Reading a nanobody interface on a MaoC family dehydratase domain

The target was a MaoC family dehydratase N-terminal domain-containing protein from Gammaproteobacteria: MNEYLDYFEDIDIGKRYVATQPFRVSRDDIVAYALMWDWRPHHVDEQAASESLFQGLVACGSHVFAIWTRLSLQAQSESRAQAVMAGLGCEMRIRLPVRPGDEISYSGEVVAKRESKSRGDAGIIETHHELHNQNGDLVFQVDAVTLVRTRPSR

The starting binder was a 123-residue nanobody: QVQLQESGGGLVQAGDSLRLSCAASGRTDSIYGMGWFRQAPGKEREFVAASYTYESYGDSVKGRFTISRNNAKNTVYLQMNSLKPEDTAVYYCVAVDDDGPAFVSRAESYDYWGQGTQVTVSS

Folding the sequences together gives this model.
């Protein structure tokens, strides 16, 4: 665990986060997640998936969102993590299917920051996040707004 | 309860500069952020720039446009350099008095809108 934090004042617009290792999405993980959360046939059954629009098994959208969450946390643990107080909202867009055996990479970039009007101990950071597959294709993106703590008094 | 008045629009040639102004009146002491959106004919509203403690720009104007504020006059400015025909649009001044969870680049973040000023860039 990274014991050092980046407080609001430490985070500049244009700061990037990159996970150094991709996450390999296994067939078993796709099916296990889908059986619990989104058991549409093309997420759980090879034959049904082969006959679907996707022509093969694909991870469901919430699973890809969870992969984003995991990779974004990994990228922060490999650097100085933001002193996040809360997630305020996000918007996701699915760009391409995620399939068994895909290796998913992550990058994020801070695109805006502002002081909080309602909290003297926080600022607001907007970050653009992207997931790419092993071919460099953009498969998923998130725009997120987070509440980040200001540096504590000395 | 905030009113916004844009000025400075007009017809210019490609490559020219133009400066827009927006004066706020009413409950101006509550204003948190100010900015600019634009809308070309037949297109969706597009984020141009916002000024909070920090400045943000839309990708299409980055490096060419500069937003600034004079808080004493409750006025925001947009300096537009190296204008292109694609910059032709109605430019709207916007403001918000709350720091809710919405993004600075989203029209939904802004409660107050001016009537707009036309900018036309001929080739």
């Amino acid at each position: 665990m990274n014991e050092y934090l980046d407080y609001f004042e430490d985070i500049d617009i244009g700061k990037r986060y990159v996970a150094t290792q991709p996450f390999r999405v296994s067939r078993d993980d796709i099916v296990a997640y889908a059986l619990m959360w989104d058991w549409r046939p093309h997420h759980v059954d090879e034959q049904a998936a082969s006959e679907s629009l996707f022509q093969g098994l694909v991870a469901c959208g919430s699973h890809v969102f969870a992969i984003w969450t995991r990779l974004s946390l990994q990228a922060q643990s490999e650097s100085r993590a933001q002193a996040v107080m809360a997630g305020l909202g996000c918007e996701m867009r699915i760009r391409l299917p995620v399939r068994p055996g895909d290796e998913i990479s992550y990058s994020g970039e801070v695109v805006a920051k502002r002081e909080s009007k309602s909290r003297g101990d926080a600022g607001i950071i907007e970050t653009h996040h992207e997931l790419h597959n092993q071919n460099g294709d953009l498969v998923f993106q998130v725009d997120a707004v987070t509440l980040v703590r200001t540096r504590p008094s000395r | 309860q905030v009113q916004l008045q844009e000025s400075g629009g007009g017809l210019v040639q490609a490559g020219d500069s133009l400066r827009l102004s927006c004066a706020a009146s009413g409950r101006t002491d509550s204003i948190y952020g100010m900015g600019w959106f634009r809308q070309a004919p037949g297109k969706e509203r597009e984020f141009v720039a916002a000024s909070y403690t920090y400045e943000s720009y839309g990708d299409s104007v980055k490096g060419r446009f500069t937003i600034s504020r004079n808080n004493a006059k409750n006025t925001v400015y947009l300096q537009m350099n190296s204008l292109k025909p694609e910059d032709t649009a109605v430019y709207y001044c916007v403001a918000v008095d709350d720091d809710g969870p919405a993004f600075v680049s989203r029209a939904e973040s802004y409660d107050y809108w001016g009537q707009g000023t036309q900018v036309t860039v001929s080739s």

The site lay mainly on target strands carrying L88, E91, V111 to E115, I124, E126 and D143 to V145, plus the S116 to S118 loop, with helical F8 and loop residue I13 nearby. The binder met it with all three CDRs, and its residues are numbered sequentially rather than by an antibody scheme. Every structure here was predicted, and the effect of each substitution was inferred from those predictions rather than measured.

The first design combined D97E and D99T in CDR3 and was computed to be unfavorable. Binder D97 had made a backbone hydrogen bond to target K117, while D99 had hydrogen bonded along the S116 to S118 loop and rested against I124. The variant could not be placed reliably. Threonine lacks aspartate's charge, which may have mattered at that loop, but either substitution could have been responsible.

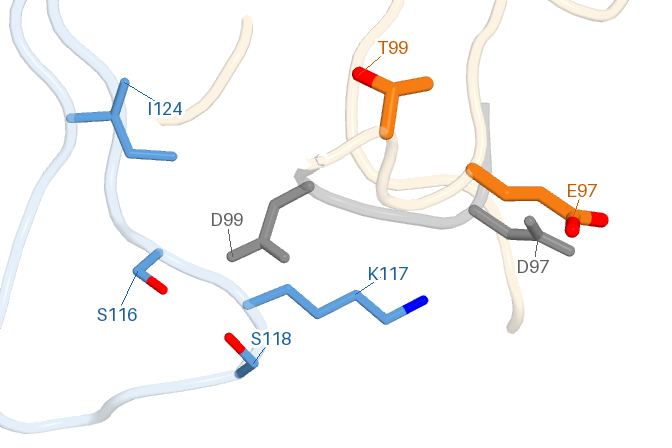
D97E and D99T near target S116, K117, S118 and I124, with old side chains in gray, new ones in orange and target residues in blue. Here and below, any dashes link polar atoms that lie close in one sampled model; the text follows the consensus of the predictions, so the two can differ.

D99W with F103N was also computed to be unfavorable, and its binding mode was uncertain. Tryptophan could not supply the carboxylate that binder D99 had offered the target loop. Asparagine was a small, polar replacement for a ring that had lain across target E91, E126 and D143 to V145.

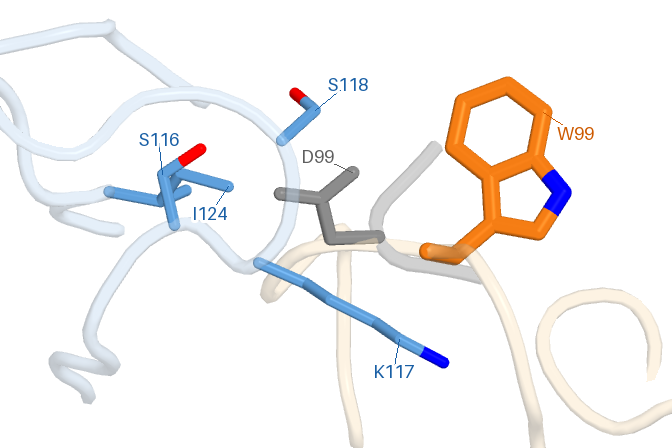
D99W laid onto the earlier design's pose, beside target S116, K117, S118 and I124.

The calculation for G100W alone came out unfavorable. The binder's glycine had formed a backbone hydrogen bond to target R114, and with tryptophan no dependable arrangement emerged. The indole may have been too bulky for this part of CDR3.

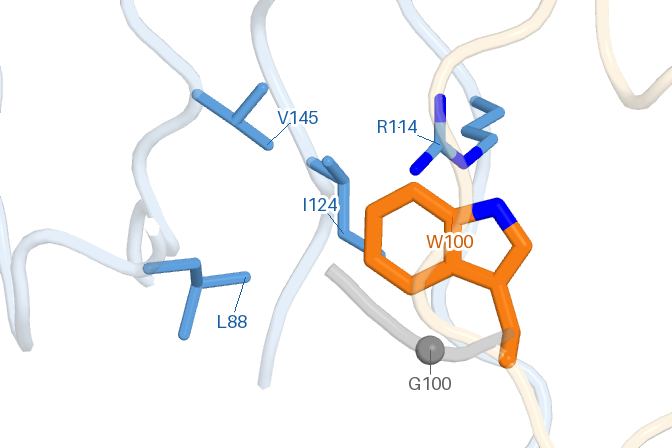
G100W laid onto the earlier design's pose, among target L88, R114, I124 and V145.

T53S, in CDR2, was computed to be favorable and became the best design so far. Threonine had only leaned on target E115, whereas serine kept that contact and added a hydrogen bond to the E115 backbone. Removing the methyl group probably let the hydroxyl settle into a better position. Binder D99 lost its bond to target S118 along the way.

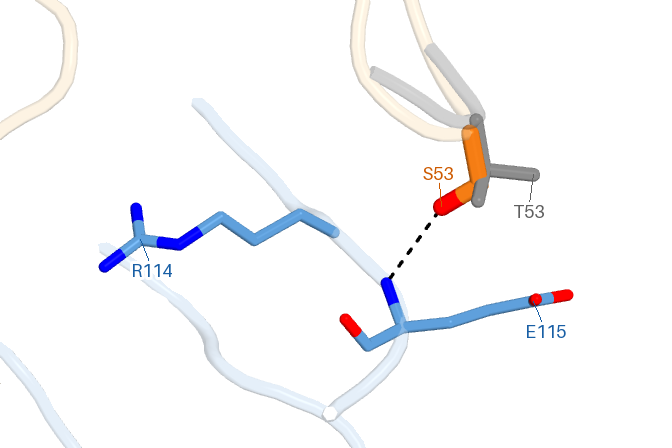
T53S beside target R114 and E115.

On that background, Y32G in CDR1 was computed to be strongly unfavorable. The binder's tyrosine had rested against target R114 and K117 and hydrogen bonded to the E115 backbone. Without it the complex was poorly defined. Aromatic rings sit well against the long side chains of arginine and lysine, so this one likely served as an anchor.

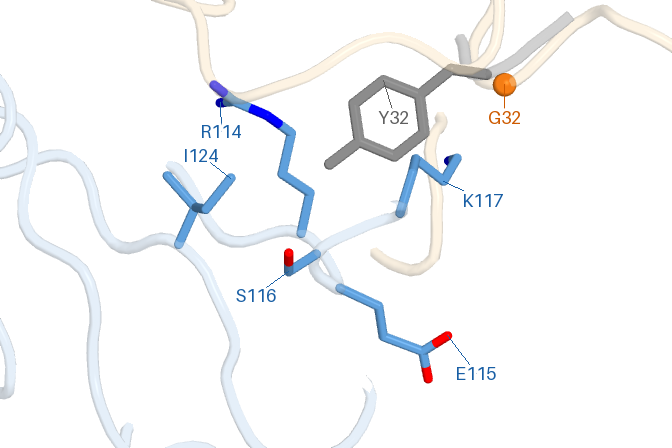
Y32G next to target R114 to K117 and I124.

Pairing D99L with F103Y gave a strongly unfavorable computed result, with no trustworthy placement. Leucine had no polar side-chain atoms to offer target S116 to S118. Tyrosine kept the ring at binder position 103 but added a hydroxyl that needed room near target E91 and D143. Their effects could not be separated.

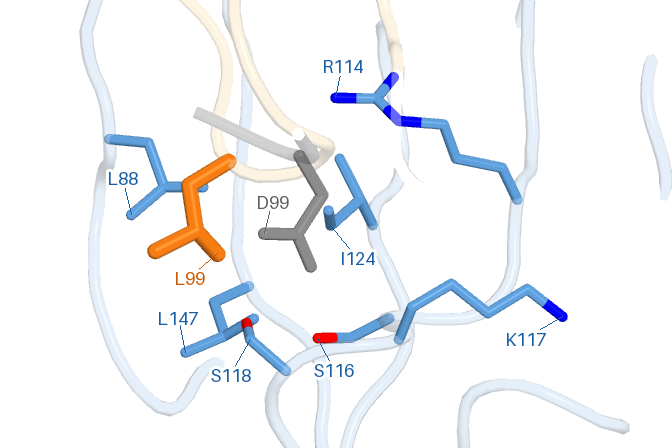
D99L near target S116 to S118 and I124.

S53K together with D97V was likewise computed to be very unfavorable. Lysine removed the small hydroxyl suited to the target E115 backbone, and valine put a branched side chain where the binder backbone had met target K117. The binding mode became unclear, so both explanations remained guesses.

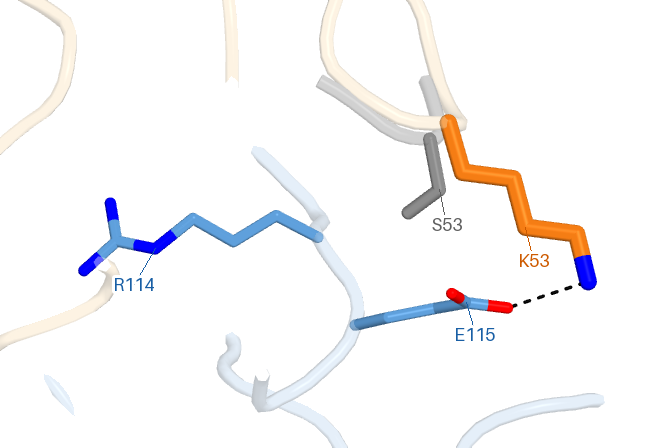
S53K beside target R114 and E115.

P101N plus V104S was computed to be favorable, and both were carried forward. Asparagine lay against target L88 as proline had. Serine gave up valine's packing on target R114 and E126, but kept the backbone bond to E126 and added a side-chain one, a natural match of hydroxyl and carboxylate. Elsewhere, binder S56 reached target A112, D99 regained S118, and F103 shifted from E126 toward C90. The new bond was a plausible source of the gain, though neither substitution was tried alone.

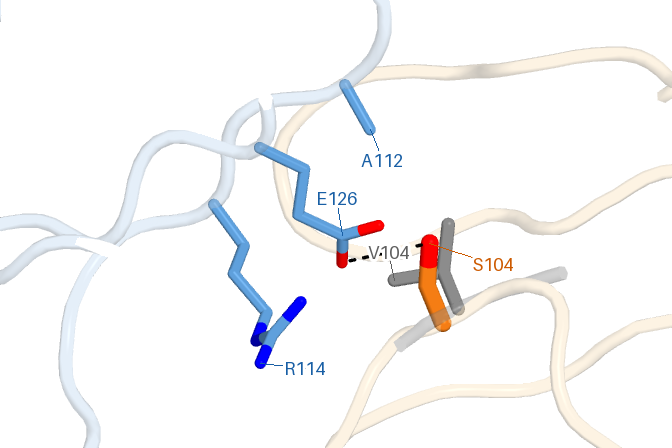
V104S with target A112, R114 and E126.

For Y32I, F103M and R106K together, the computed effect was strongly unfavorable. The binder lost the ring against target R114 and K117, the ring over C90, E91 and D143 to V145, and the arginine that had formed salt bridges with E91 and D143. Lysine kept the charge but not the broad guanidinium group. No convincing complex remained to show which loss mattered most.

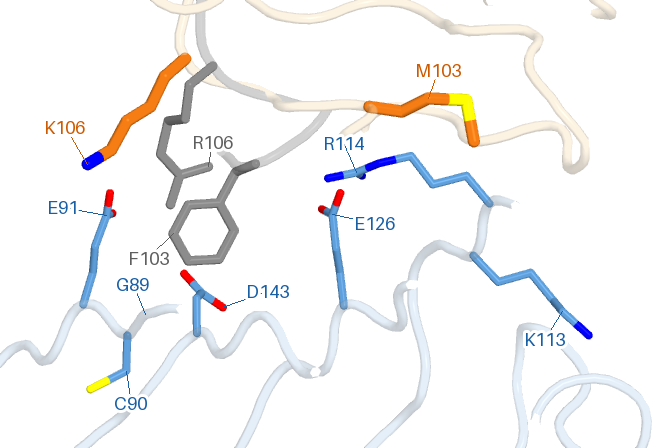
F103M and R106K laid onto the earlier design's pose, with target C90, E91, E126 and D143.

E55G with G100L was computed to be markedly unfavorable and left the binder's position uncertain. Binder E55 had only grazed target I13, and G100 had by then only grazed R114 and I124, so lost contacts explained little. Branched leucine may have fitted poorly, or glycine may have loosened CDR2.

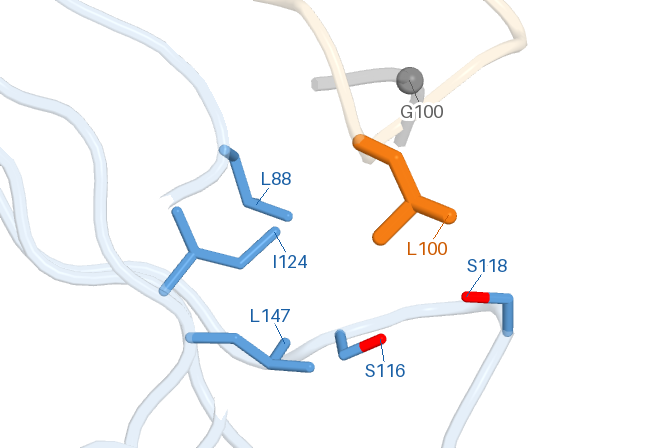
G100L among target L88, S116, S118 and I124.

The combination of G100E and A102G was computed to be favorable and became the best design so far. Binder E100 made a backbone bond to target R114, lay against I124, and hydrogen bonded to the S116 and S118 side chains and the K117 and S118 backbone. It largely took over from binder D99, which lost its hold on S116 and K117. G102 kept alanine's backbone bond to R114. A carboxylate suits a loop of hydroxyls and backbone amides, although the new glycine may also have helped CDR3 adjust.

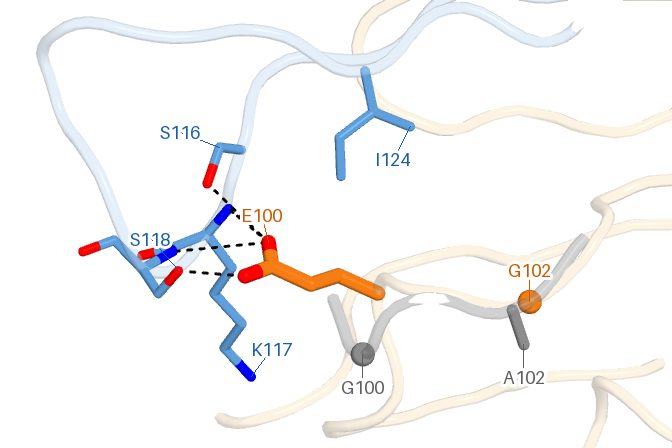
G100E and A102G near target S116, K117, S118 and I124.

Y54S with S104H came out strongly unfavorable in the calculation. Binder S54 gained a hydrogen bond to the target K113 backbone but gave up tyrosine's packing on F8 and K113. Histidine kept the bonds to target E126 and pressed against A112 and E126, while binder S56 lost A112. The new contacts apparently did not repay the missing ring, or histidine crowded its neighbors.

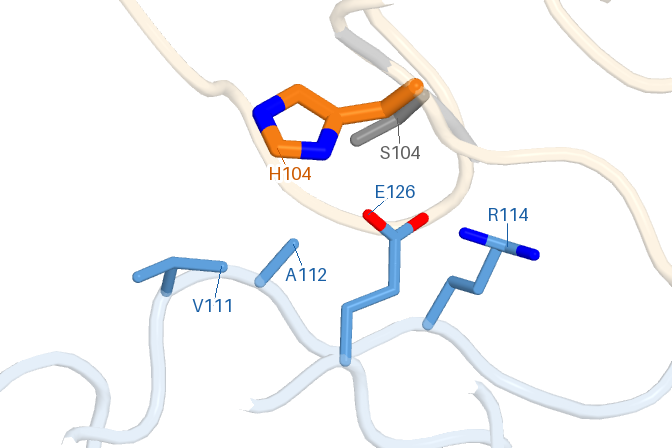
S104H with target V111, A112, R114 and E126.

E100M with S105N was computed to be roughly neutral and was not kept. Methionine retained the backbone bond to target R114 and lay along that residue, but lost the bonds to the loop. Binder D99 returned to target K117 and S118, which suggested that either position could supply the acid. Binder position 105 only brushed target E126 before and after. Unbranched glutamate and methionine had both been accepted at position 100, so shape may have been the trouble with leucine and tryptophan.

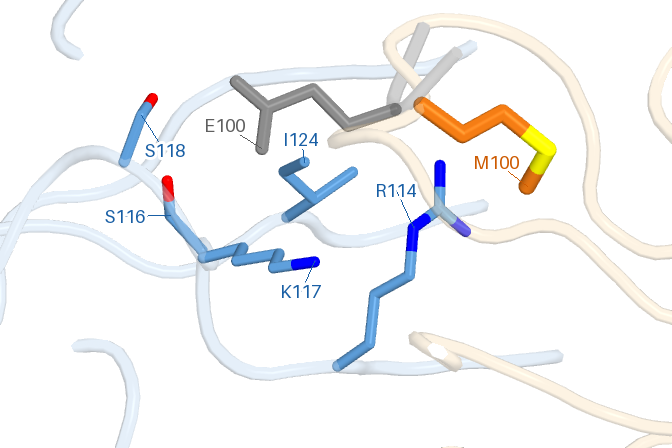
E100M beside target R114, S116 to S118 and I124.

A design carrying Y32K, S53R and R106N was computed to be strongly unfavorable, with no reliable docking. It removed the binder's ring from target R114 and K117, its hydroxyl from E115, and its positive charge from E91 and D143. The new lysine may also have been repelled by that basic pair.

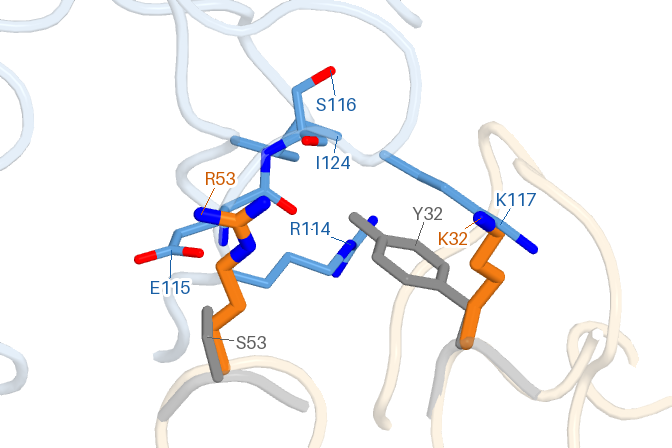
Y32K and S53R laid onto the earlier design's pose, near target R114 to K117 and I124.

E55Q, F103L and D111N were together computed to be favorable, and all were kept. Binder L103 still covered target E91, D143 and V145, trading C90 and A144 for E126. Binder R106 gained packing on E91, while S30 lost its backbone bond to target K117. Binder Q55 still only skimmed target I13, and position 111 had no lasting contact either way. Leucine evidently fitted, but removing negative charge from the binder may have contributed too, and the contacts did not settle the cause.

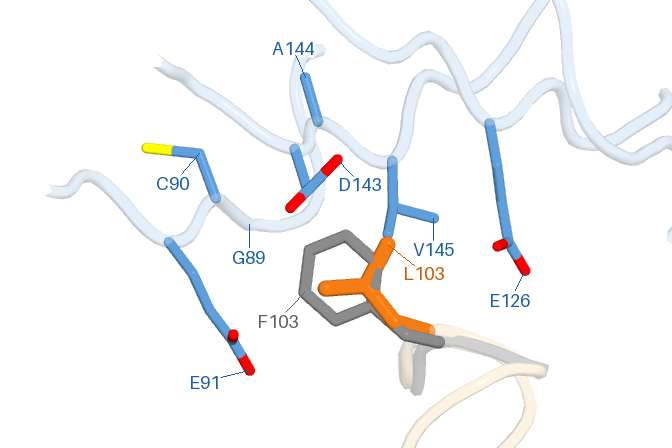
F103L over target E91, E126 and D143 to V145.

Combining Y32K with R106G proved strongly unfavorable in the computation. Binder Y32 had by then added a hydrogen bond to target R114, and R106 had been packed against E91 while pairing with E91 and D143. With both side chains replaced, the model found no credible complex, consistent with the two securing different parts of the site.

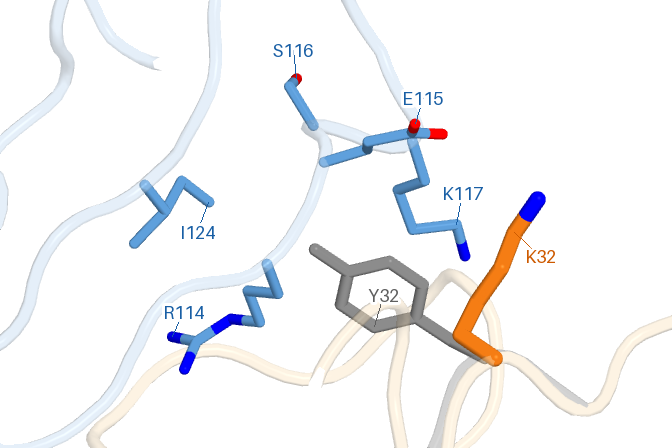
Y32K laid onto the earlier design's pose, near target R114 to K117 and I124.

Y52I with L103I was computed to be unfavorable. Binder I52 still touched target R114, though without a flat ring to lay against it. I103 kept target E91 and D143 but lost E126 and V145, perhaps because isoleucine branches closer to the backbone. Binder S30 recovered its bond to target K117, which evidently was not enough.

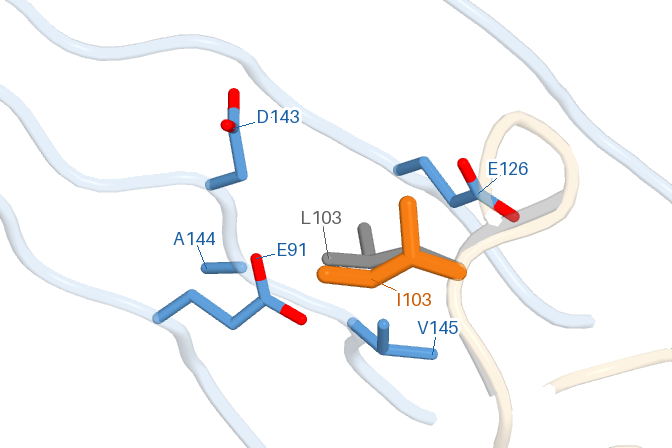
L103I over target E91, E126 and D143 to V145.

The computed outcome for S56M with R106K was strongly unfavorable. The binder sat differently, with M56 away from target A112 and just brushing S118. K106 made no lasting target contact where arginine had bridged E91 and D143. Positive charge alone may have been insufficient there, or the larger methionine may have displaced the binder.

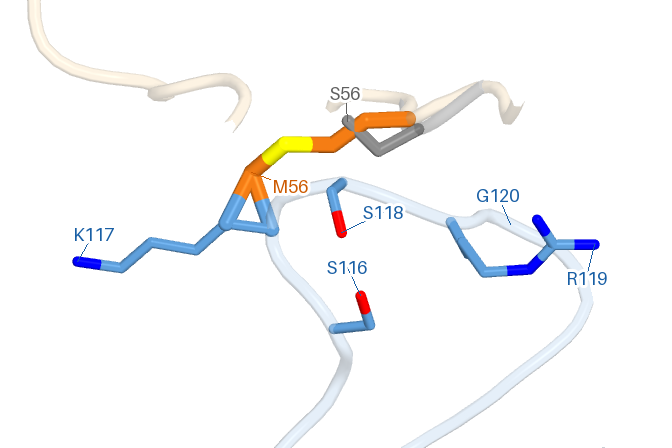
S56M with the old binder laid onto the new pose, near target S116 to G120.

The best design overall carried T53S, E55Q, G100E, P101N, A102G, F103L, V104S and D111N. It was computed to be far more favorable than the start and had a confidently predicted interface. Its sequence was: QVQLQESGGGLVQAGDSLRLSCAASGRTDSIYGMGWFRQAPGKEREFVAASYSYQSYGDSVKGRFTISRNNAKNTVYLQMNSLKPEDTAVYYCVAVDDDENGLSSRAESYNYWGQGTQVTVSS

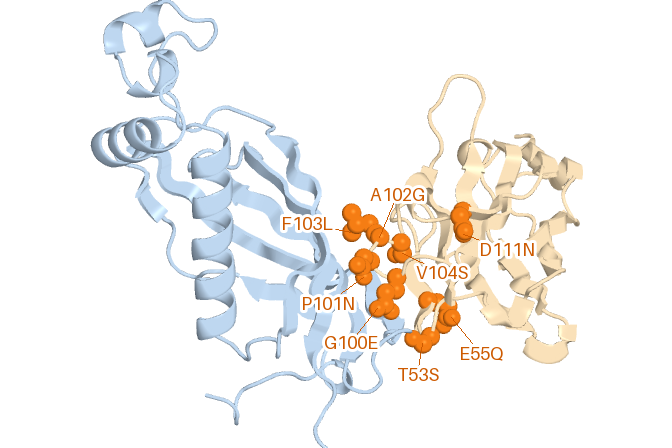
The whole final complex, with the target in pale blue, the binder in pale orange and side chains that differ from the start as orange spheres.

The predictions favored a binder that held the target's R114 to S118 stretch with both aromatic and polar groups. That meant tyrosine at binder position 32 against R114 and K117, tyrosines at 52 and 54 against R114, F8 and K113, and a small serine at 53 for the E115 backbone. An acid at 99 or 100 suited the serine-rich loop, while the backbone at 100 and 102 bonded to R114. Across the target's acidic strands, they favored leucine or phenylalanine at 103, serine at 104 for E126, and arginine at 106 for E91 and D143.

The predictions argued most directly against stripping the ring from binder position 32 or putting tryptophan at 100. Designs with long basic residues at 53, leucine at 100, or any replacement for R106 also fared badly, though always alongside other substitutions, so those warnings were less certain.